User: The target is the biotin carboxyl carrier protein of bacterial acetyl-CoA carboxylase.

Target sequence: MKEEDLLKKLVQFMKEEGLLELEIRRWGRHIRIVRGHTKPSPTTPREEEPQELPRTEDNLYTIKAPMVGMFYRAPGPGAEPFVREGDRVRVGQTVCIIEAMKIMNEIESEVDGTIVEVLAENAQPVEYGQELFLVRLD

Starting nanobody, numbered sequentially: EVQLVESGGGLVQAGGSLRLSCAASGFVFSDNIFGWYRQAPGKQRVVVASIFPGGSEYYPDSVKGRFTISRDNAKNTVYLQMNSLKPEDTAVYYCAKSKGEDYDDVHWGQGTQVTVSS

Here is the predicted structure of the unmutated complex.
């Protein structure tokens, strides 16, 4: 049918825009396209003997900056930060703003979980891929 | 001495427009984040627009597409253009500013009343 044509257009769009991951949720369907190998789960490279380090769990996820810009935790003067350490977050929830070239970009959580740590400093520049938040997945 | 003075409030019919002004003095205008807030009777003060030093703007969904914040660095003035006003927009509107890293060190104006009649 026509689904293959849609997927081809999405992949082509990702190539032209330099996107590594695209996600669409529609009609009870969840389409996620990831270019290249990001994380295979093949054999057992992760079944190393538990270390003496106490609490590193596989349920951690890092929200990263999708662009270079100025990082802001709140929508304006005197406003509450979008999220704080200890807050629950859900997919699609705004967690911060990155301002680049007069464009404000609301950065949304890609996961459901709990903010463990805010890794970036308010009103400071961030780089592409810089870690912004550490999240413990549900 | 930081001063923020709001003006332009008043009575307007639903569907109408108003433009609020916030005259600023006593600080370096271009380095600051400015916001417009409103407080309806019995409610908490909430942000309705922000403008950042780089020129980007933030609006909550309740006013997006109807309100526009702008700044004029030459006049040290921040504006709020409010269009398609509704009775629920009735509130005291406040101008606020902060410098980058000090979100908790906020200066407020005295407020201007906006009343939207049905």
């Amino acid at each position: 049918m026509k689904e293959e044509d849609l997927l081809k257009k999405l992949v082509q769009f990702m190539k032209e825009e330099g996107l590594l991951e695209l996600e669409i949720r529609r009609w009870g369907r969840h389409i996620r396209i990831v270019r290249g190998h990001t994380k295979p789960s093949p054999t057992t490279p992760r079944e190393e003997e538990p270390q003496e380090l106490p609490r590193t769990e596989d349920n951690l996820y890092t929200i990263k900056a999708p662009m270079v810009g100025m990082f802001y935790r709140a929508p304006g003067p005197g406003a509450e930060p979008f999220v704080r350490e200890g807050d629950r977050v859900r997919v699609g929830q705004t967690v911060c703003i990155i301002e680049a070239m007069k464009i404000m970009n609301e950065i949304e959580s890609e996961v459901d979980g709990t903010i463990v740590e805010v890794l970036a400093e308010n009103a400071q520049p961030v780089e592409y891929g810089q870690e912004l938040f550490l999240v413990r997945l549900d | 001495e930081v001063q923020l003075v709001e003006s332009g409030g008043g009575l307007v019919q639903a569907g109408g427009s108003l433009r609020l002004s916030c005259a600023a003095s006593g600080f370096v205008f271009s380095d600051n984040i400015f916001g417009w807030y409103r407080q309806a009777p019995g409610k908490q003060r909430v942000v309705v627009a922000s403008i950042f030093p780089g020129g980007s703007e933030y609006y909550p969904d309740s006013v997006k597409g109807r309100f526009t914040i702008s700044r004029d660095n030459a006049k040290n003035t921040v504006y709020l253009q409010m269009n398609s006003l509704k009775p629920e927009d009735t509130a005291v509107y406040y101008c606020a500013k902060s410098k980058g890293e000090d979100y908790d060190d906020v200066h407020w104006g005295q407020g201007t009343q906006v009343t939207v009649s049905s």

Model: None of these binders has been made or assayed, so all structures and binding effects are predictions.

User: What happens in the first trial, with binder mutations p.Ile33Glu and p.Lys97Arg?

Model: Ile33 in CDR1 rests against target Tyr72 and Pro77, while Lys97 in CDR3 only grazes that proline. Computed binding goes down, so the starting design remains the reference. The variant has no reliable pose. A charge beside those rings may be costly, but the two mutations cannot be judged separately.

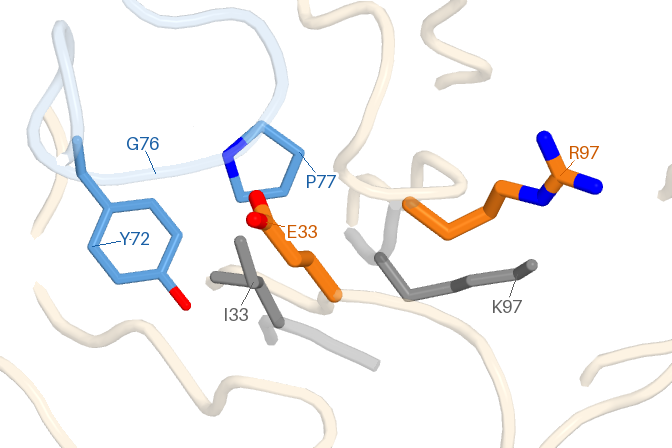
Mutations p.Ile33Glu and p.Lys97Arg, with old side chains gray, new ones orange, and target Tyr72, Gly76 and Pro77 blue. Throughout, dashed lines are the polar contacts of just the one model drawn; a bond that most other predictions lack is treated as absent in the text.

User: What about p.Ser56Gly in CDR2?

Model: Ser56 hydrogen-bonds to target Glu99 through both backbone and side chain, and also touches target Lys102 and Met104. The mutation brings a large predicted gain and enters the reference. Gly56 keeps only the backbone bond, and binder Tyr58 trades target Met104 for Ile97. Glycine may let the turn settle with less crowding or strain.

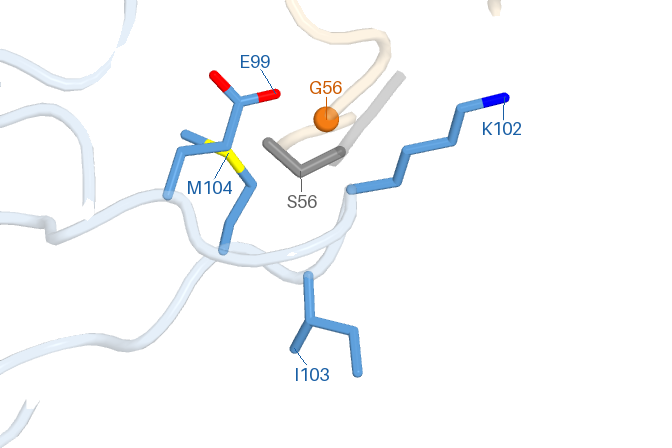
Mutation p.Ser56Gly beside target Glu99, Lys102 and Met104.

User: How do p.Gly100His and p.Tyr103Met fare together?

Model: In CDR3, the Gly100 backbone bonds to target Asn122, and Tyr103 touches target Pro81. The pair ranks higher and is carried forward. His100 keeps the backbone bond, hydrogen-bonds to target Tyr72, and lies against that ring and target Ala123. Met103 meets target Ala74 and Gly76 and makes a backbone-to-backbone bond with target Gly78. Either mutation could help by seating CDR3 more closely.

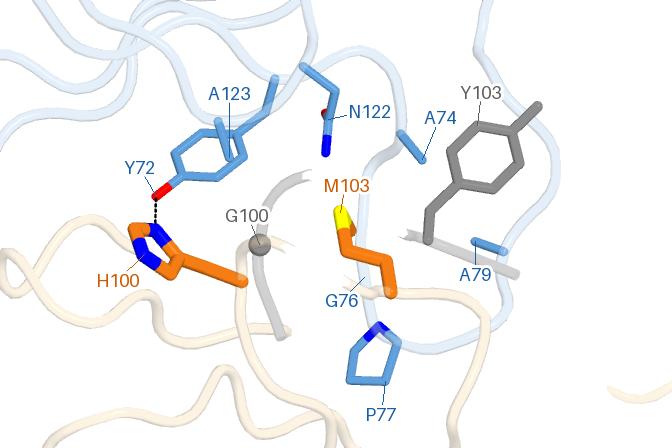
Mutations p.Gly100His and p.Tyr103Met near target Tyr72, Ala74, Gly76, Asn122 and Ala123.

User: And p.Val106Asp?

Model: Val106 in CDR3 leans on target Pro77. Computed binding is about level, so valine stays. Aspartate touches the same proline and target Gly78, suggesting a position exposed enough to tolerate charge.

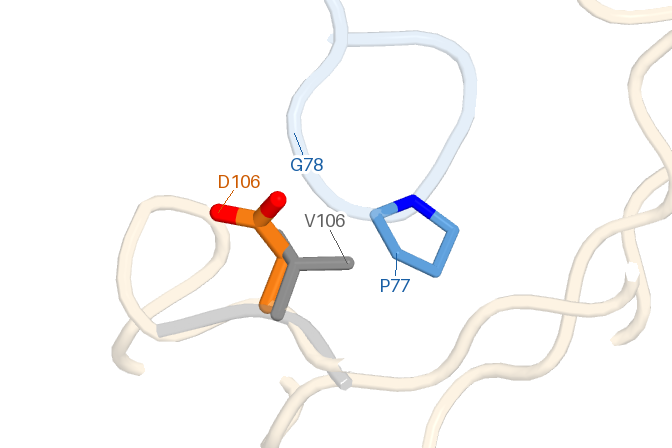
Mutation p.Val106Asp with target Pro77 and Gly78.

User: What does p.Pro53Leu do?

Model: Pro53 in CDR2 just brushes target Tyr72 and Glu99. The variant ranks about the same and is not kept. Leucine hardly reaches target Glu99, and although contacts shift elsewhere, neither side chain seems to contribute much.

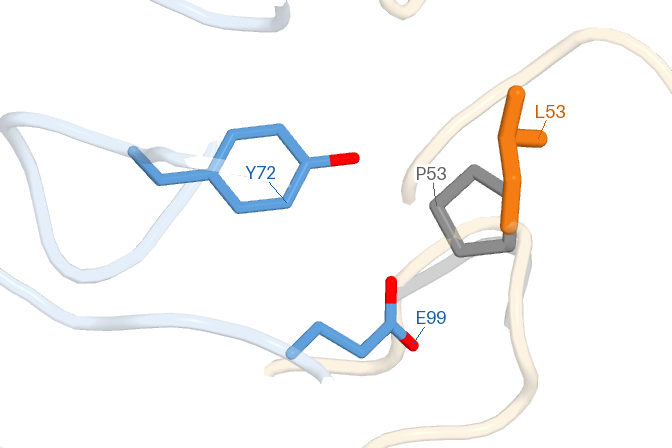
Mutation p.Pro53Leu near target Tyr72 and Glu99.

User: What comes of combining p.His100Gly and p.Asp105Glu?

Model: His100 engages target Tyr72, Asn122 and Ala123, whereas Asp105, also in CDR3, has no lasting target contact. The result is a predicted loss, and the reference stands. Gly100 retains only the backbone bond to target Asn122, and Glu105 finds no steady partner. Losing the histidine ring is the likelier cause, though this trial does not isolate it.

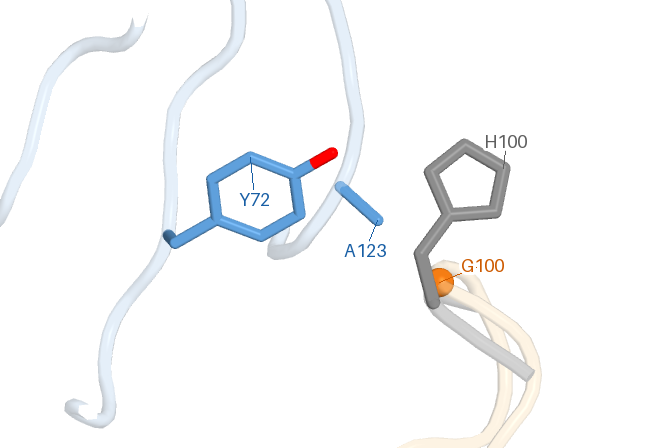
Mutation p.His100Gly beside target Tyr72 and Ala123.

User: How about p.Ser50Lys?

Model: Ser50 in CDR2 hydrogen-bonds to the backbone of target Pro75. Lysine is predicted to destabilize the complex greatly and is dropped. No dependable pose emerges, but a long, charged side chain probably cannot fit where the small hydroxyl meets the target loop.

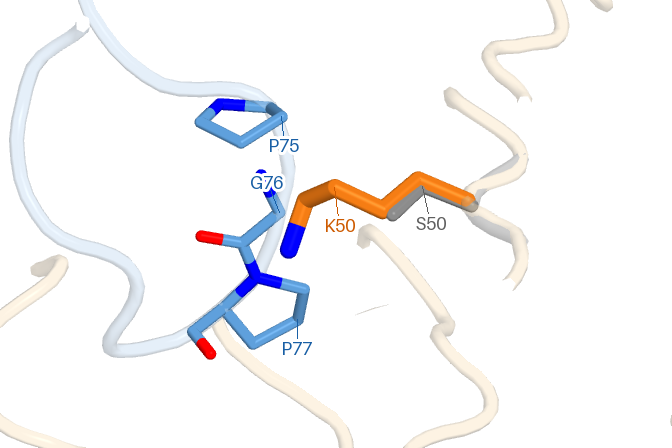
Mutation p.Ser50Lys laid onto the earlier design's pose, with target Pro75, Gly76 and Pro77.

User: And p.Ser98Gly?

Model: Ser98 in CDR3 sits against target Pro77. The variant ranks lower, so serine stays. Glycine scarcely reaches the proline, and binder framework residue Tyr37 loses its packing there too. The serine may help shape a cradle for that ring.

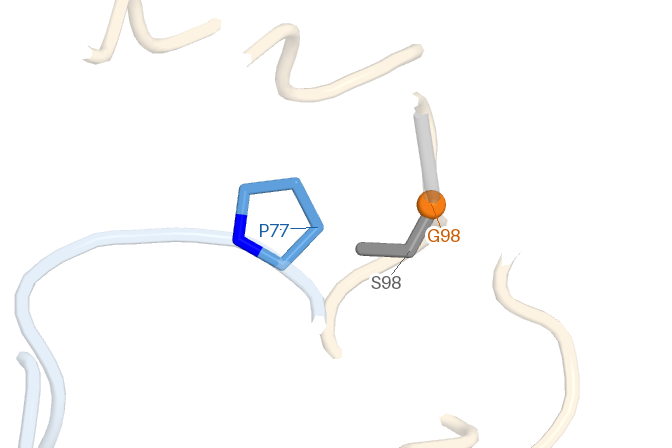
Mutation p.Ser98Gly at target Pro77, with the old binder laid onto the new pose.

User: What follows from p.Met103Gln?

Model: Met103 touches target Ala74 and Gly76 and bonds to the backbone of target Gly78. Predicted binding is essentially unchanged, and methionine is retained. Glutamine keeps the backbone bond and exchanges the packing for a hydrogen bond to target Asn122, while binder His100 loses its own bond there. These changes may cancel out.

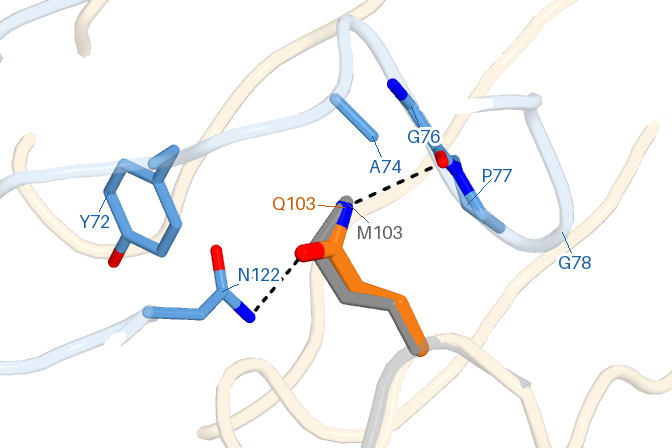
Mutation p.Met103Gln among target Ala74, Gly76, Gly78 and Asn122.

User: How does the trial of p.Phe52Leu with p.Tyr58Arg turn out?

Model: In CDR2, Phe52 covers target Tyr72, Pro75, Ile97 and Met104, and Tyr58 meets target Pro75, Phe82 and Glu106. Computed binding goes down sharply, and neither mutation is kept. The pose shifts, with Leu52 holding only target Tyr72 and Met104. Arg58 moves onto the patch that phenylalanine covers in the reference and bonds to the backbone of target Ala74. Binder Gly54 and Gly55 lose their bonds to target Glu99, so one or both rings probably help position CDR2.

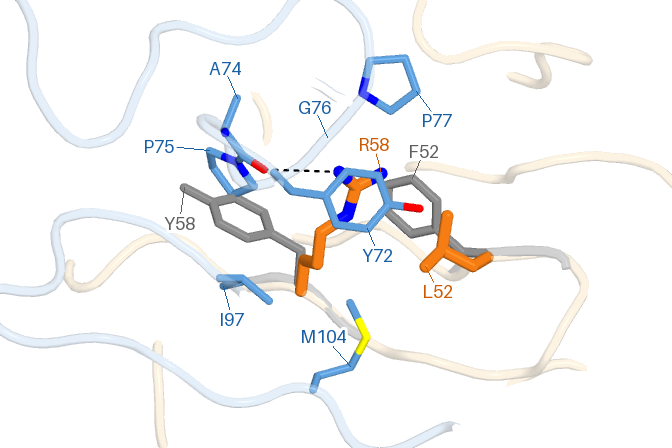
Mutations p.Phe52Leu and p.Tyr58Arg near target Tyr72, Pro75, Ile97 and Met104, with the old binder laid onto the new pose.

User: What about p.Phe52Gln alone?

Model: Phe52 spans that same largely nonpolar patch. The predicted loss is large, and phenylalanine stays. Glutamine hydrogen-bonds to target Tyr72 and touches target Glu99 and Met104, but gives up Pro75 and Ile97. The bonds from binder Gly54 and Gly55 again disappear. A polar amide seems a poor substitute for a broad hydrophobic ring here.

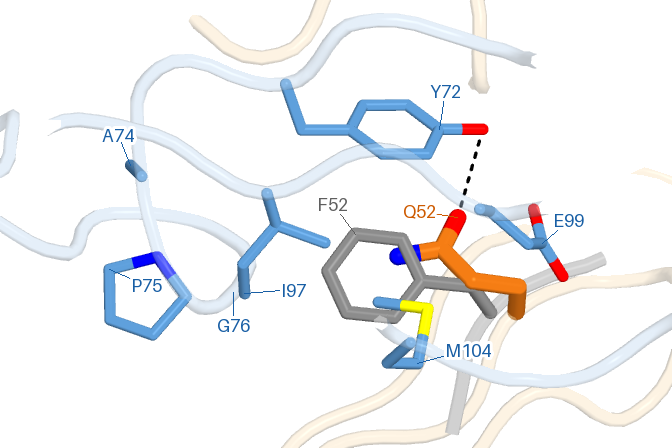
Mutation p.Phe52Gln with target Tyr72, Pro75, Ile97, Glu99 and Met104.

User: And p.Gly54Tyr together with p.Gly56Thr?

Model: Both glycines bond to target Glu99 through their backbones. This pair is predicted to destabilize the complex and is set aside. Both new residues keep those bonds and press against the glutamate, and Thr56 adds a hydrogen bond to it, but binder Phe52 loses target Met104. Added bulk at either position may distort the turn.

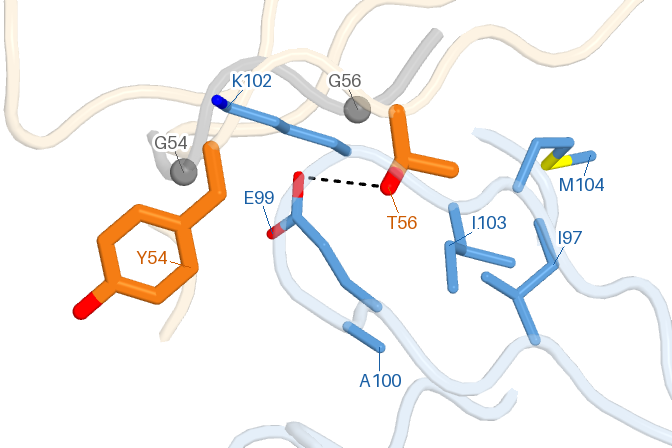
Mutations p.Gly54Tyr and p.Gly56Thr near target Glu99, Lys102 and Met104.

User: What does p.Gly54Asn do by itself?

Model: Gly54 offers only its backbone bond to target Glu99. With asparagine the design ranks lower, leaving the reference in place. A side-chain bond replaces the backbone one, binder Gly55 loses its bond too, and binder Phe52 slips off target Pro75 and Ile97. The turn may need a shape that glycine adopts more easily.

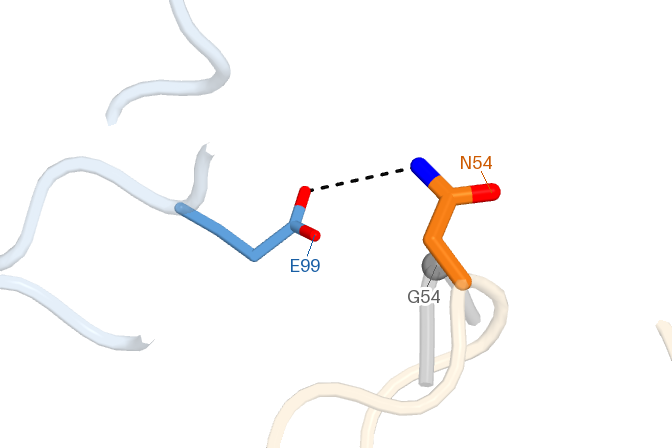
Mutation p.Gly54Asn at target Glu99, with the old binder laid onto the new pose.

User: How does p.Tyr58Gln compare?

Model: Tyr58 lies against target Pro75, Phe82 and Glu106. Computed binding goes down, so tyrosine is retained. Glutamine still touches the proline and hydrogen-bonds to the glutamate, but no longer reaches target Phe82. The new bond apparently does not repay the lost aromatic packing.

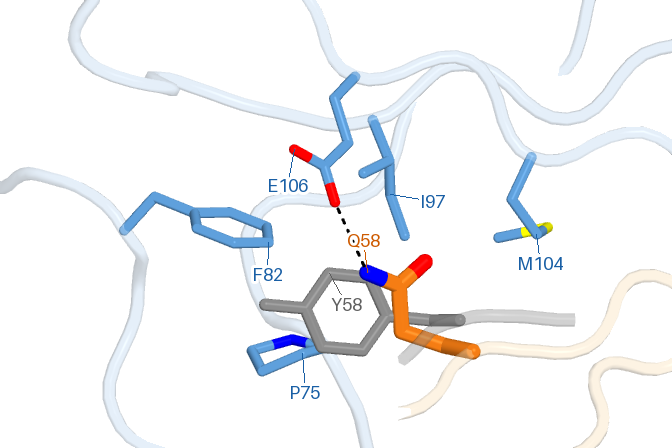
Mutation p.Tyr58Gln beside target Pro75, Phe82 and Glu106.

User: And p.Ile33Val?

Model: In the reference, Ile33 touches target Pro77. Valine is predicted to stabilize the complex and is adopted. It touches the same proline, so the contacts do not explain the gain; the shorter nonpolar side chain may simply fit more comfortably.

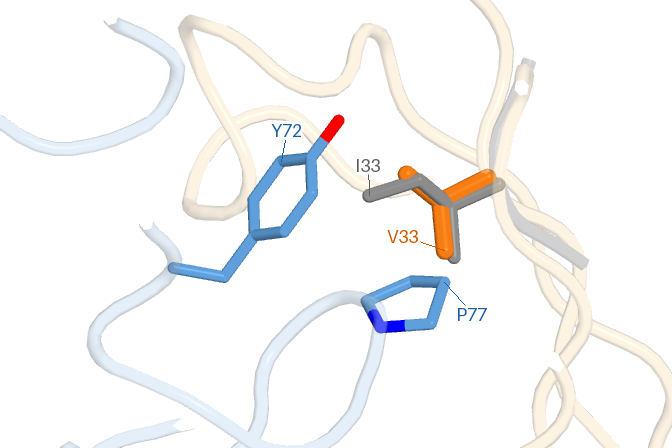
Mutation p.Ile33Val near target Tyr72 and Pro77.

User: Which design ranks highest overall?

Model: The one carrying p.Ile33Val, p.Ser56Gly, p.Gly100His and p.Tyr103Met, which has a confidently modelled interface and far better predicted binding than the start.

Its sequence: EVQLVESGGGLVQAGGSLRLSCAASGFVFSDNVFGWYRQAPGKQRVVVASIFPGGGEYYPDSVKGRFTISRDNAKNTVYLQMNSLKPEDTAVYYCAKSKHEDMDDVHWGQGTQVTVSS

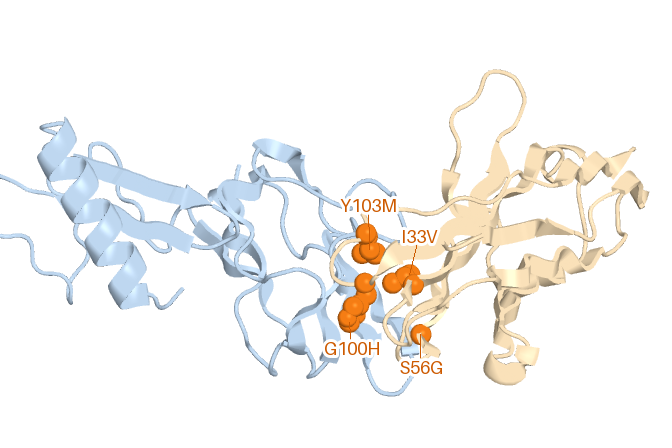
The whole final complex, with the target pale blue, the binder pale orange, and side chains that differ from the start as orange spheres.

User: So what does this target want from a binder?

Model: The predictions favor aromatic rings at binder positions 52 and 58, covering target Tyr72, Pro75, Phe82, Ile97 and Met104. Between those rings, they favor a glycine turn at 54 to 56 that offers its backbone to target Glu99.

Around the target loop from Pro75 to Pro77, they favor compact binder residues: nonpolar Val33 and serines at 50 and 98, alongside framework Tyr37. In CDR3, His100 and Met103 are favored as a pair, although glutamine serves about as well at 103. Binder positions 53 and 106 also tolerate the replacements tried.

The predictions argue against a long, charged residue at 50, glutamine in place of either aromatic ring, added bulk in the glycine turn, glycine at 98 and, less certainly, charge at 33. On this surface, a new side-chain hydrogen bond is not expected to make up for lost aromatic packing or a poorly seated backbone.